User: I want to understand what makes an antibody Fv bind the DUF5659 domain-containing protein from Candidatus Woesebacteria. The target sequence is: MEKQTELFKTSDIKSSAYLLTEGISIVKIIKSDPQKVHFCFPNTPEVKNLLQRYWTNRASANPRLLFDNFDYLKGLIHRDYEI
The starting Fv, heavy chain then light chain, is: VH: EVQLVQSGPELKKPGASVKVSCKASGYTRTLPVNNWVRQAPGQGLEWMGWISFNTRILTYADDFKGRFVFSLDTSVSTAYLQISSLKAEDTAVYYCERDLIGSNWGQGTLVTVSS VL: DIQVTQSPSSLSASVGDRVTITCITSTDDDVTLNWYQQKPGKVPKLLISGTSYLRPGVPSRFSGSGSGTDFTLTISSLQPEDVATYYCLQDDGIPPTFGQGTKVEIK

Predicted starting complex, target first:
């Protein structure tokens, strides 16, 4: 089930939290610059559509899940590894 | 501390196949990605591509689209590189590297392809 | 894929000299570079990540800089233990690309 897919790369935490809330998985994280972490998501029509909705103020999401995902991403930025 | 242990050296004839393994021990990073890097004798480092444990999404560098296949066994935290239809020019050391703090590299696997 | 051109391919300098190695990328779109040191028979070691962030345990004589397409690794005072081949890696994640390497030797 290994699949070659183009990636969408972003450092924007809020839109990334929205993508997580809509069920999109992070493919990888780039932390080579600790002051500017990048999140990589699949660059699919679904993700493009979700981002369009987000940036045009038409997105809708469960607020508890959105805040939980935002906090999760903030945690990933500040931690470099898992125990 | 994460340690990456690769399978041992291989001596192969042209046309054969080889499968190199890279197993992590110790802690693993959140959303680990396994990178494969080739270094032919006396040559520089070549990034072959990567595969995500979390999503199984992968990317091959252009020169490695074809005979090179990445795969995973997540149950044992192991990544695989398979090379089919081996050619003499595939002779190299193959490294795995995971995108971890401190740049964790495996010890390398020498694959020698000779008639 | 992003291309990276590293120069020089080799250099020879005296202990105490300032050494500069350059990588030029084919695009300037949010590119950062990592710098690796590889001694003969050893695995590569990360010196600098994110263009300028010195990794823990790496001597302070190593520094990195750059923006846009032009990036440099500087060794402010070359030491005998710095004899190695140095590689840059652009790490935008799609996919990473190594420079060709720079072999550094002592005169």
């Amino acid at each position: 089930m290994e699949k070659q897919t183009e990636l969408f790369k972003t450092s924007d935490i809020k839109s990334s939290a929205y993508l997580l809330t809509e069920g999109i998985s992070i493919v990888k994280i780039i932390k080579s610059d600790p002051q500017k972490v990048h999140f990589c998501f699949p660059n699919t029509p679904e993700v493009k559509n979700l981002l369009q909705r987000y940036w045009t103020n038409r997105a809708s999401a469960n607020p508890r899940l959105l805040f939980d995902n935002f906090d999760y991403l903030k945690g990933l930025i500040h931690r470099d590894y898992e125990i | 501390e994460v340690q990456l242990v690769q399978s041992g050296p291989e001596l192969k004839k042209p046309g054969a196949s080889v499968k190199v393994s890279c197993k992590a021990s110790g802690y693993t990073r959140t959303l680990p990605v396994n990178n494969w890097v080739r270094q032919a004798p006396g040559q520089g480092l070549e990034w072959m591509g990567w595969i995500s444990f979390n999503t199984r999404i992968l990317t091959y560098a252009d020169d490695f689209k074809g005979r090179f296949v990445f795969s995973l066994d997540t149950s044992v935290s192991t990544a695989y590189l398979q090379i089919s239809s081996l050619k003499a020019e595939d002779t190299a050391v193959y490294y795995c590297e995971r995108d971890l703090i401190g740049s964790n590299w495996g010890q390398g696997t020498l694959v020698t392809v000779s008639s | 894929d992003i291309q990276v051109t590293q120069s020089p391919s080799s250099l020879s300098a005296s202990v105490g000299d300032r050494v500069t190695i350059t990588c030029i990328t084919s695009t300037d779109d949010d590119v950062t570079l990592n710098w690796y040191q590889q001694k003969p028979g050893k695995v590569p070691k990360l010196l600098i990540s994110g263009t300028s962030y010195l990794r823990p345990g790496v001597p302070s004589r190593f520094s990195g800089s750059g923006s846009g397409t032009d990036f440099t690794l500087t060794i402010s005072s070359l030491q005998p233990e710095d004899v190695a081949t140095y590689y840059c890696l652009q790490d935008d994640g799609i996919p990473p690309t190594f420079g060709q390497g720079t072999k550094v030797e002592i005169k």
How does this design sit on the target?

Reply: The heavy chain covers most of the site. In CDR-H2, Trp50 packs on target Leu7, Val27 and Lys28, Ile57 reaches Thr5, Val27 and Pro42, and Arg56 forms a salt bridge with target Glu2. The light chain lies over target Lys9 and the Ser32 to Lys36 stretch, with Ile94 packing on Leu7. Residues are numbered sequentially along each chain, not by an antibody scheme. Structures and binding outcomes here are all calculated; no experiment stands behind them.

User: Take heavy-chain S52I, in CDR-H2. Does the variant retain, exceed or fall short of the parent sequence's binding?

Reply: It falls far short, by prediction, so the parent sequence stays. Ser52 hydrogen-bonds to the backbone of target Val27 and also packs against that residue. For Ile52 the model settles on no placement it trusts, so its new contacts can't be read. A likely reason is that isoleucine's bulkier, greasy side chain cannot make serine's hydrogen bond.

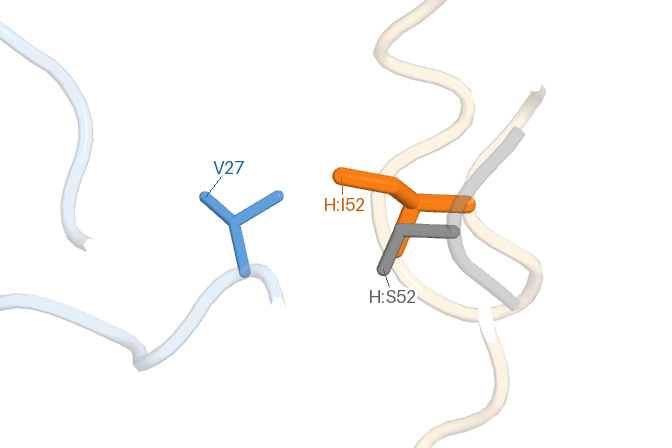
Heavy-chain S52I, laid onto the earlier design's pose, beside target Val27; the old side chain is gray, the new one orange and the target blue. Throughout, dashed lines are the polar contacts of just the one model drawn; the description keeps to bonds found in a majority of the models.

User: The next step pairs heavy-chain W50K with light-chain Y53N. Does it gain or lose affinity for the target?

Reply: It is predicted to lose a great deal, and the parent sequence is kept. Trp50 lies across target Leu7, Val27 and Lys28, while light-chain Tyr53, in CDR-L2, hydrogen-bonds to Asp33 and packs on Asp33, Pro34 and Gln35. Neither replacement has a reliable modelled position. Lysine would put a positive charge near target Lys28 in place of a broad aromatic ring, which may hurt, but the two mutations can't be separated here.

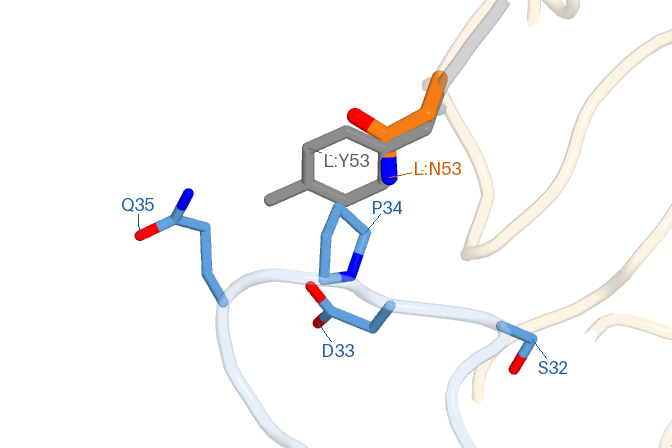
Light-chain Y53N, laid onto the earlier design's pose, with target Ser32, Asp33, Pro34 and Gln35.

User: How does light-chain D30E, in CDR-L1, affect the binder compared with the parent sequence?

Reply: It probably matches it, so nothing is carried forward. Asp30 forms a salt bridge with target Lys36. Glu30 carries the same charge on a longer side chain, yet holds no lasting contact with the target, and the backbone hydrogen bond from light-chain Asp92 to target Lys9 goes too. As the predicted binding barely moves, those contacts may contribute little in this design.

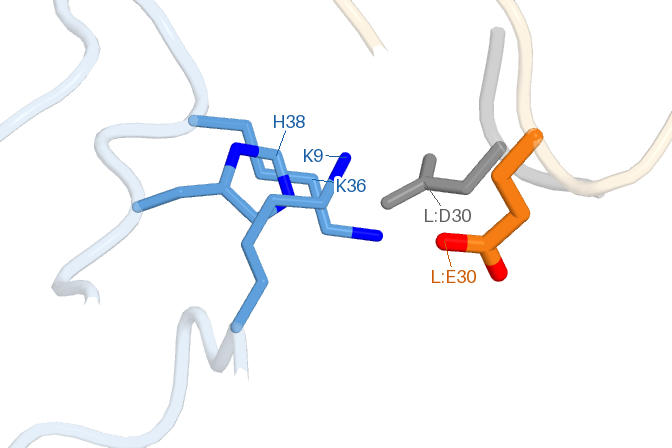
Light-chain D30E with target Lys9, Lys36 and His38.

User: What about heavy-chain T30W, in CDR-H1: does it push predicted affinity up or down?

Reply: Neither direction, it seems, and the parent sequence remains. Thr30 has no stable contact with the target. Trp30 gains plenty, packing on target Ile29, Leu76 and Tyr81. The contacts don't say why this brings no predicted benefit; it is a reminder that more contact need not mean tighter binding.

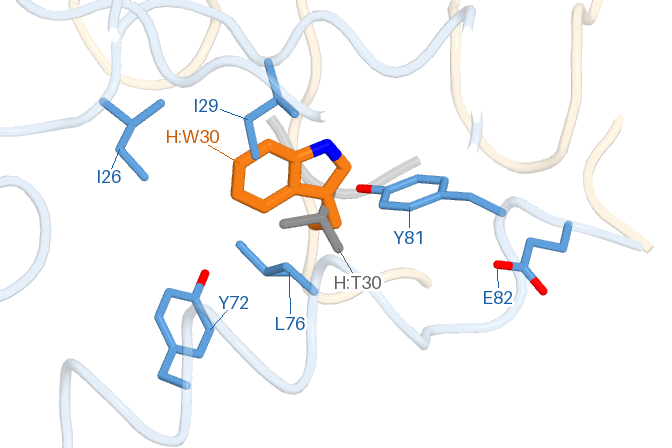
Heavy-chain T30W with target Ile26, Ile29, Tyr72, Leu76, Tyr81 and Glu82.

User: Now two heavy-chain mutations together, T28K/R56I. Does the variant retain, exceed or fall short of the parent sequence's binding?

Reply: It is predicted to fall short, plainly though not drastically, and is dropped. Thr28, in CDR-H1, only grazes target Glu82. Arg56, in CDR-H2, has more to lose: its salt bridge with target Glu2, plus a backbone-to-backbone hydrogen bond with Lys3. The variant's contacts are not modelled reliably. Isoleucine has no charge to offer Glu2, which may matter, but this pair doesn't show which mutation does the harm.

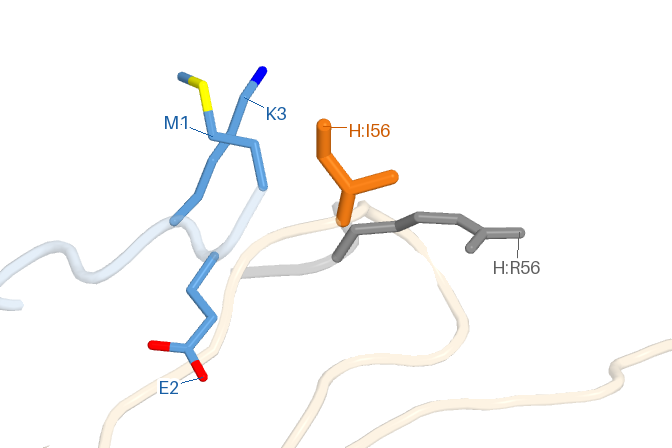
Heavy-chain R56I with target Met1, Glu2 and Lys3.

User: Back at heavy-chain position 52, consider S52V. Does it gain or lose affinity?

Reply: It loses affinity, heavily, in the predictions, so Ser52 stays. Valine is smaller than isoleucine but equally unable to replace serine's hydrogen bond to the backbone of target Val27. Again no trustworthy placement emerges. Both results fit the inference that this position needs a small polar side chain.

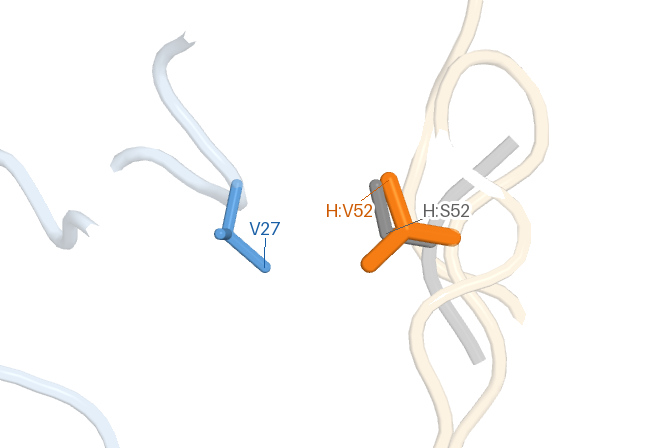
Heavy-chain S52V, laid onto the earlier design's pose, with target Val27.

User: How does the pair heavy-chain T59V/light-chain P95Y compare with the parent sequence?

Reply: It probably outperforms it, and becomes the new parent sequence. The altered residues themselves explain little: Val59, in CDR-H2, and Tyr95, in CDR-L3, each only brush target Gln4. The clearer changes are nearby in the light chain, where Asp30 now forms a salt bridge with target Lys9 and the backbone of Gly93 hydrogen-bonds to Lys28. The credit belongs to the pair, since neither mutation is tested alone.

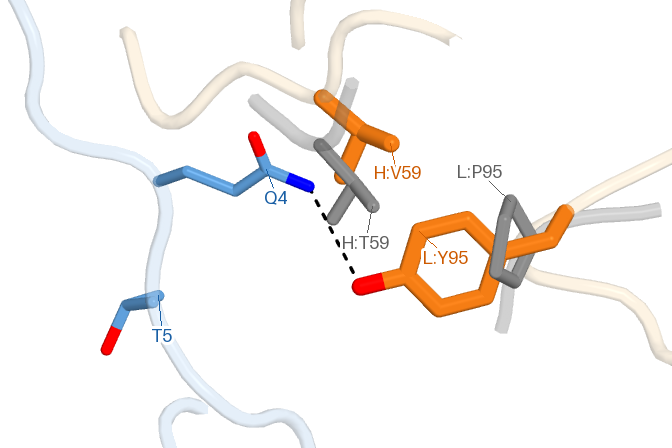
Heavy-chain T59V and light-chain P95Y with target Gln4 and Thr5.

User: On that new parent, does light-chain I94V, in CDR-L3, push predicted affinity up or down?

Reply: Neither, as far as the predictions can tell, and Ile94 is kept. Ile94 packs on target Leu7, and so does Val94. Light-chain Tyr53 loses its contacts with target Gln35, at no visible cost. Valine is slightly smaller but still greasy, which probably suffices against leucine.

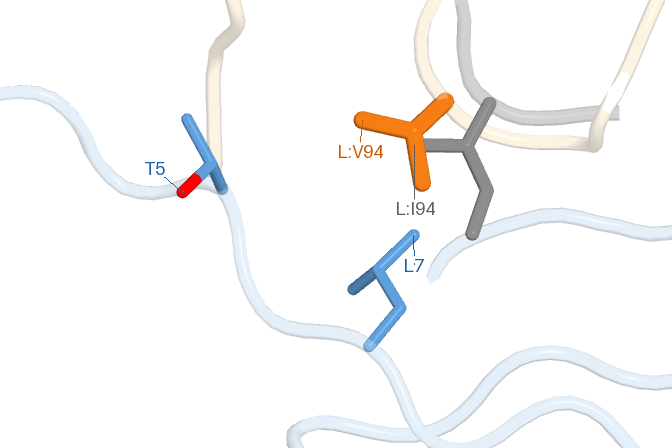
Light-chain I94V with target Thr5 and Leu7.

User: Next, heavy-chain T30V/light-chain D91L. Does the variant retain, exceed or fall short of the parent sequence's binding?

Reply: It is expected to fall short, so the parent sequence is unchanged. Val30 picks up packing on target Leu76, while Leu91, in CDR-L3, only skims Ile30 and Ser32. The whole modelled pose shifts, and heavy-chain Leu31 no longer packs on target Ile26, nor light-chain Ser49 on Ser32. With both mutations present, the loss can't be pinned on either.

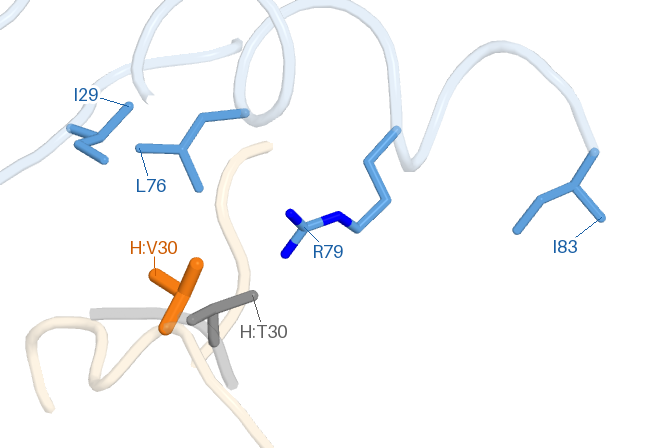
Heavy-chain T30V with target Ile29, Leu76, Arg79 and Ile83.

User: Does heavy-chain R29S, in CDR-H1, gain or lose affinity?

Reply: It gains affinity, by a large predicted margin, and is carried forward. The contacts do not explain it. Neither Arg29 nor Ser29 holds on to the target, and the model even loses the salt bridge from light-chain Asp30 to target Lys9 and the contacts of light-chain Ser49 with Ser32. The mutation stands alone, so the predicted gain is its own, but the cause stays open.

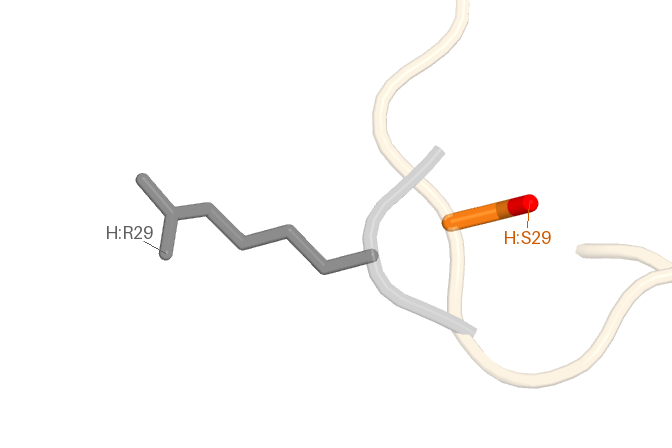
Heavy-chain R29S, with no target residue close enough to be drawn.

User: How does heavy-chain R56Y affect this improved binder?

Reply: It probably underperforms the parent sequence, so Arg56 stays. Arg56 packs on target Glu2 and forms a salt bridge with it; Tyr56 keeps no stable contact at all. Gains elsewhere, such as heavy-chain Ile101 packing on target Asp80, don't make up for it. Tyrosine lacks the positive charge that suits Glu2, the likely reason, and the earlier pair containing R56I points the same way.

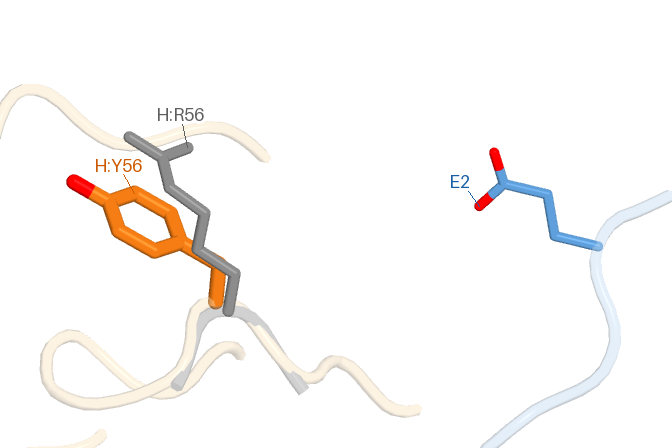
Heavy-chain R56Y with target Glu2.

User: And light-chain Y53H, in CDR-L2: is predicted affinity pushed up or down?

Reply: Up, and His53 joins the parent sequence. By this stage Tyr53 has no steady hold on the target, whereas His53 packs on target Pro34. Heavy-chain Arg56 also gains packing on target Met1. A smaller aromatic ring may simply fit better beside the proline.

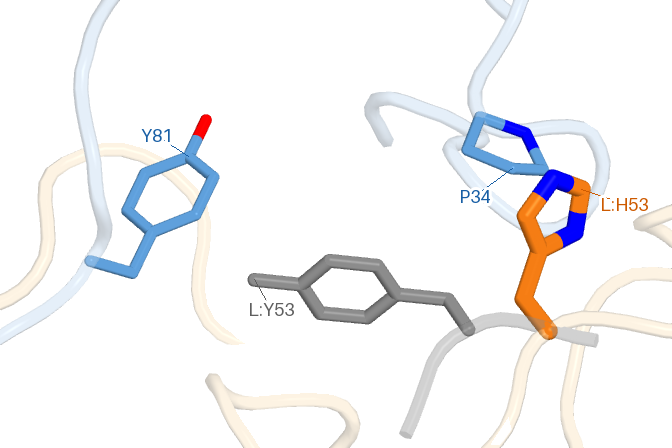
Light-chain Y53H with target Pro34 and Tyr81.

User: Consider light-chain T32D, in CDR-L1. Does it retain, exceed or fall short of the parent sequence's binding?

Reply: It falls far short in the predictions, and Thr32 is retained. Thr32 packs on target Asp33. Asp32 gains a hydrogen bond to target Ser32, but the pose shifts and heavy-chain Arg56 stops packing on Met1 and Glu2. Placing a negative charge near target Asp33 probably causes repulsion.

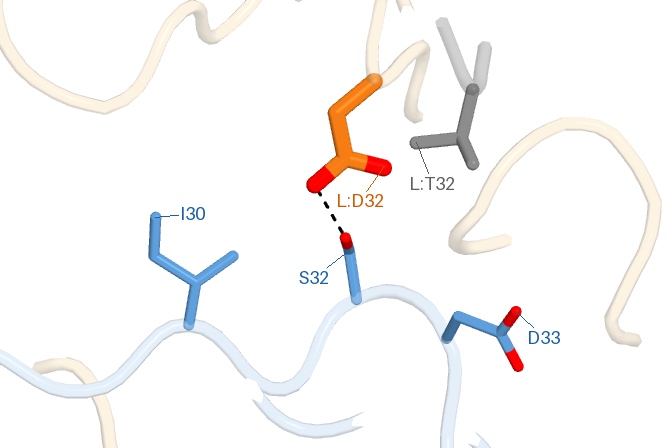
Light-chain T32D with target Ile30, Ser32 and Asp33.

User: Does light-chain I94T gain or lose affinity?

Reply: It is predicted to lose affinity, so Ile94 stays. Ile94 packs on target Leu7 and Cys40. Thr94 instead packs on Glu6 and hydrogen-bonds to the backbone of Leu7, while the pose shifts and heavy-chain Ile51 lets go of Glu2. Since valine is tolerated here, the likely problem is threonine's polarity against a greasy patch.

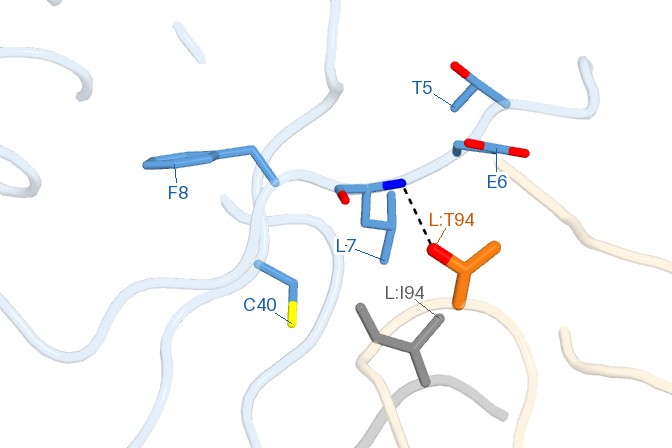
Light-chain I94T with target Thr5, Glu6, Leu7, Phe8 and Cys40.

User: How does the light-chain double mutation T32D/I94T compare with the parent sequence?

Reply: It probably underperforms by a wide margin, and neither mutation is kept. Asp32 and Thr94 make the same new contacts as they do singly. Light-chain Asp30 gains a salt bridge with target Lys36, but heavy-chain Thr30 loses its hydrogen bond to Arg79. The extra polar contacts evidently don't offset, in the model, the likely charge clash at 32 and the lost greasy packing at 94.

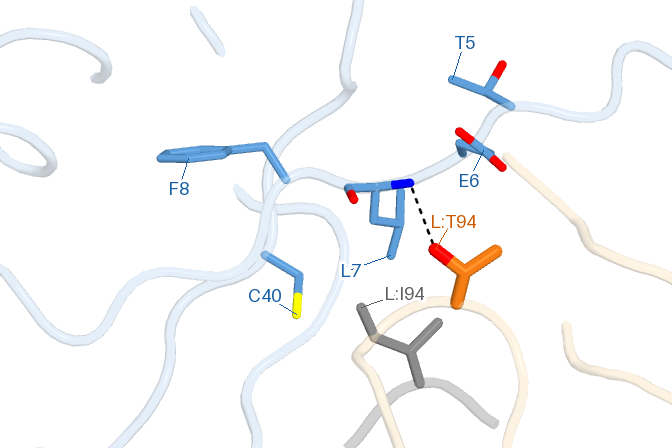
Light-chain I94T, from the double mutation, with target Thr5, Glu6, Leu7, Phe8 and Cys40.

User: Which design stands as the best, and what does this target want from a binder?

Reply: The best is the parent sequence carrying heavy-chain T59V and R29S with light-chain P95Y and Y53H. It is predicted to bind far better than the starting design. Its sequence is: VH: EVQLVQSGPELKKPGASVKVSCKASGYTSTLPVNNWVRQAPGQGLEWMGWISFNTRILVYADDFKGRFVFSLDTSVSTAYLQISSLKAEDTAVYYCERDLIGSNWGQGTLVTVSS VL: DIQVTQSPSSLSASVGDRVTITCITSTDDDVTLNWYQQKPGKVPKLLISGTSHLRPGVPSRFSGSGSGTDFTLTISSLQPEDVATYYCLQDDGIYPTFGQGTKVEIK

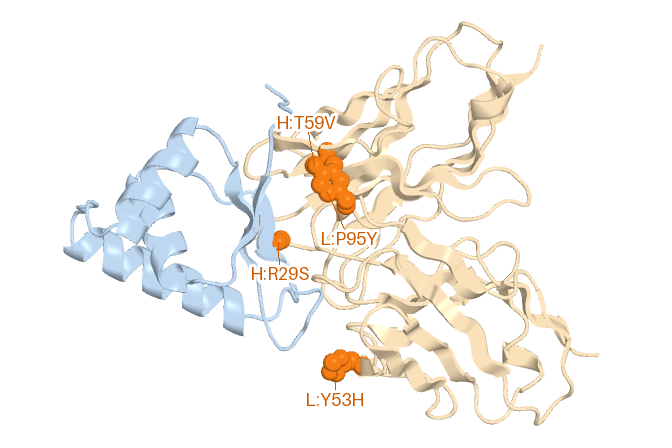
The whole final complex, target pale blue and binder pale orange, with the side chains that differ from the start as orange spheres.

On the heavy chain, the predictions favor a small polar residue at 52, where serine reaches the backbone of target Val27; isoleucine and valine both fail badly. They favor arginine at 56, facing Glu2. Trp50 covers Leu7, Val27 and Lys28 and looks worth keeping, though its only replacement, lysine, was paired with another mutation. Serine is preferred to arginine at 29, for reasons the contacts don't reveal. Position 30 accepts tryptophan without benefit.

On the light chain, position 94 wants a greasy side chain against Leu7 and Cys40: isoleucine or valine, not threonine. Position 32 should avoid a negative charge beside Asp33. Histidine suits 53, next to Pro34. At 30, aspartate and glutamate came out alike on the starting design. Valine at heavy-chain 59 and tyrosine at light-chain 95 are favored only as a pair. Above all, the predictions favor matching charge and greasiness to the target over merely adding contacts.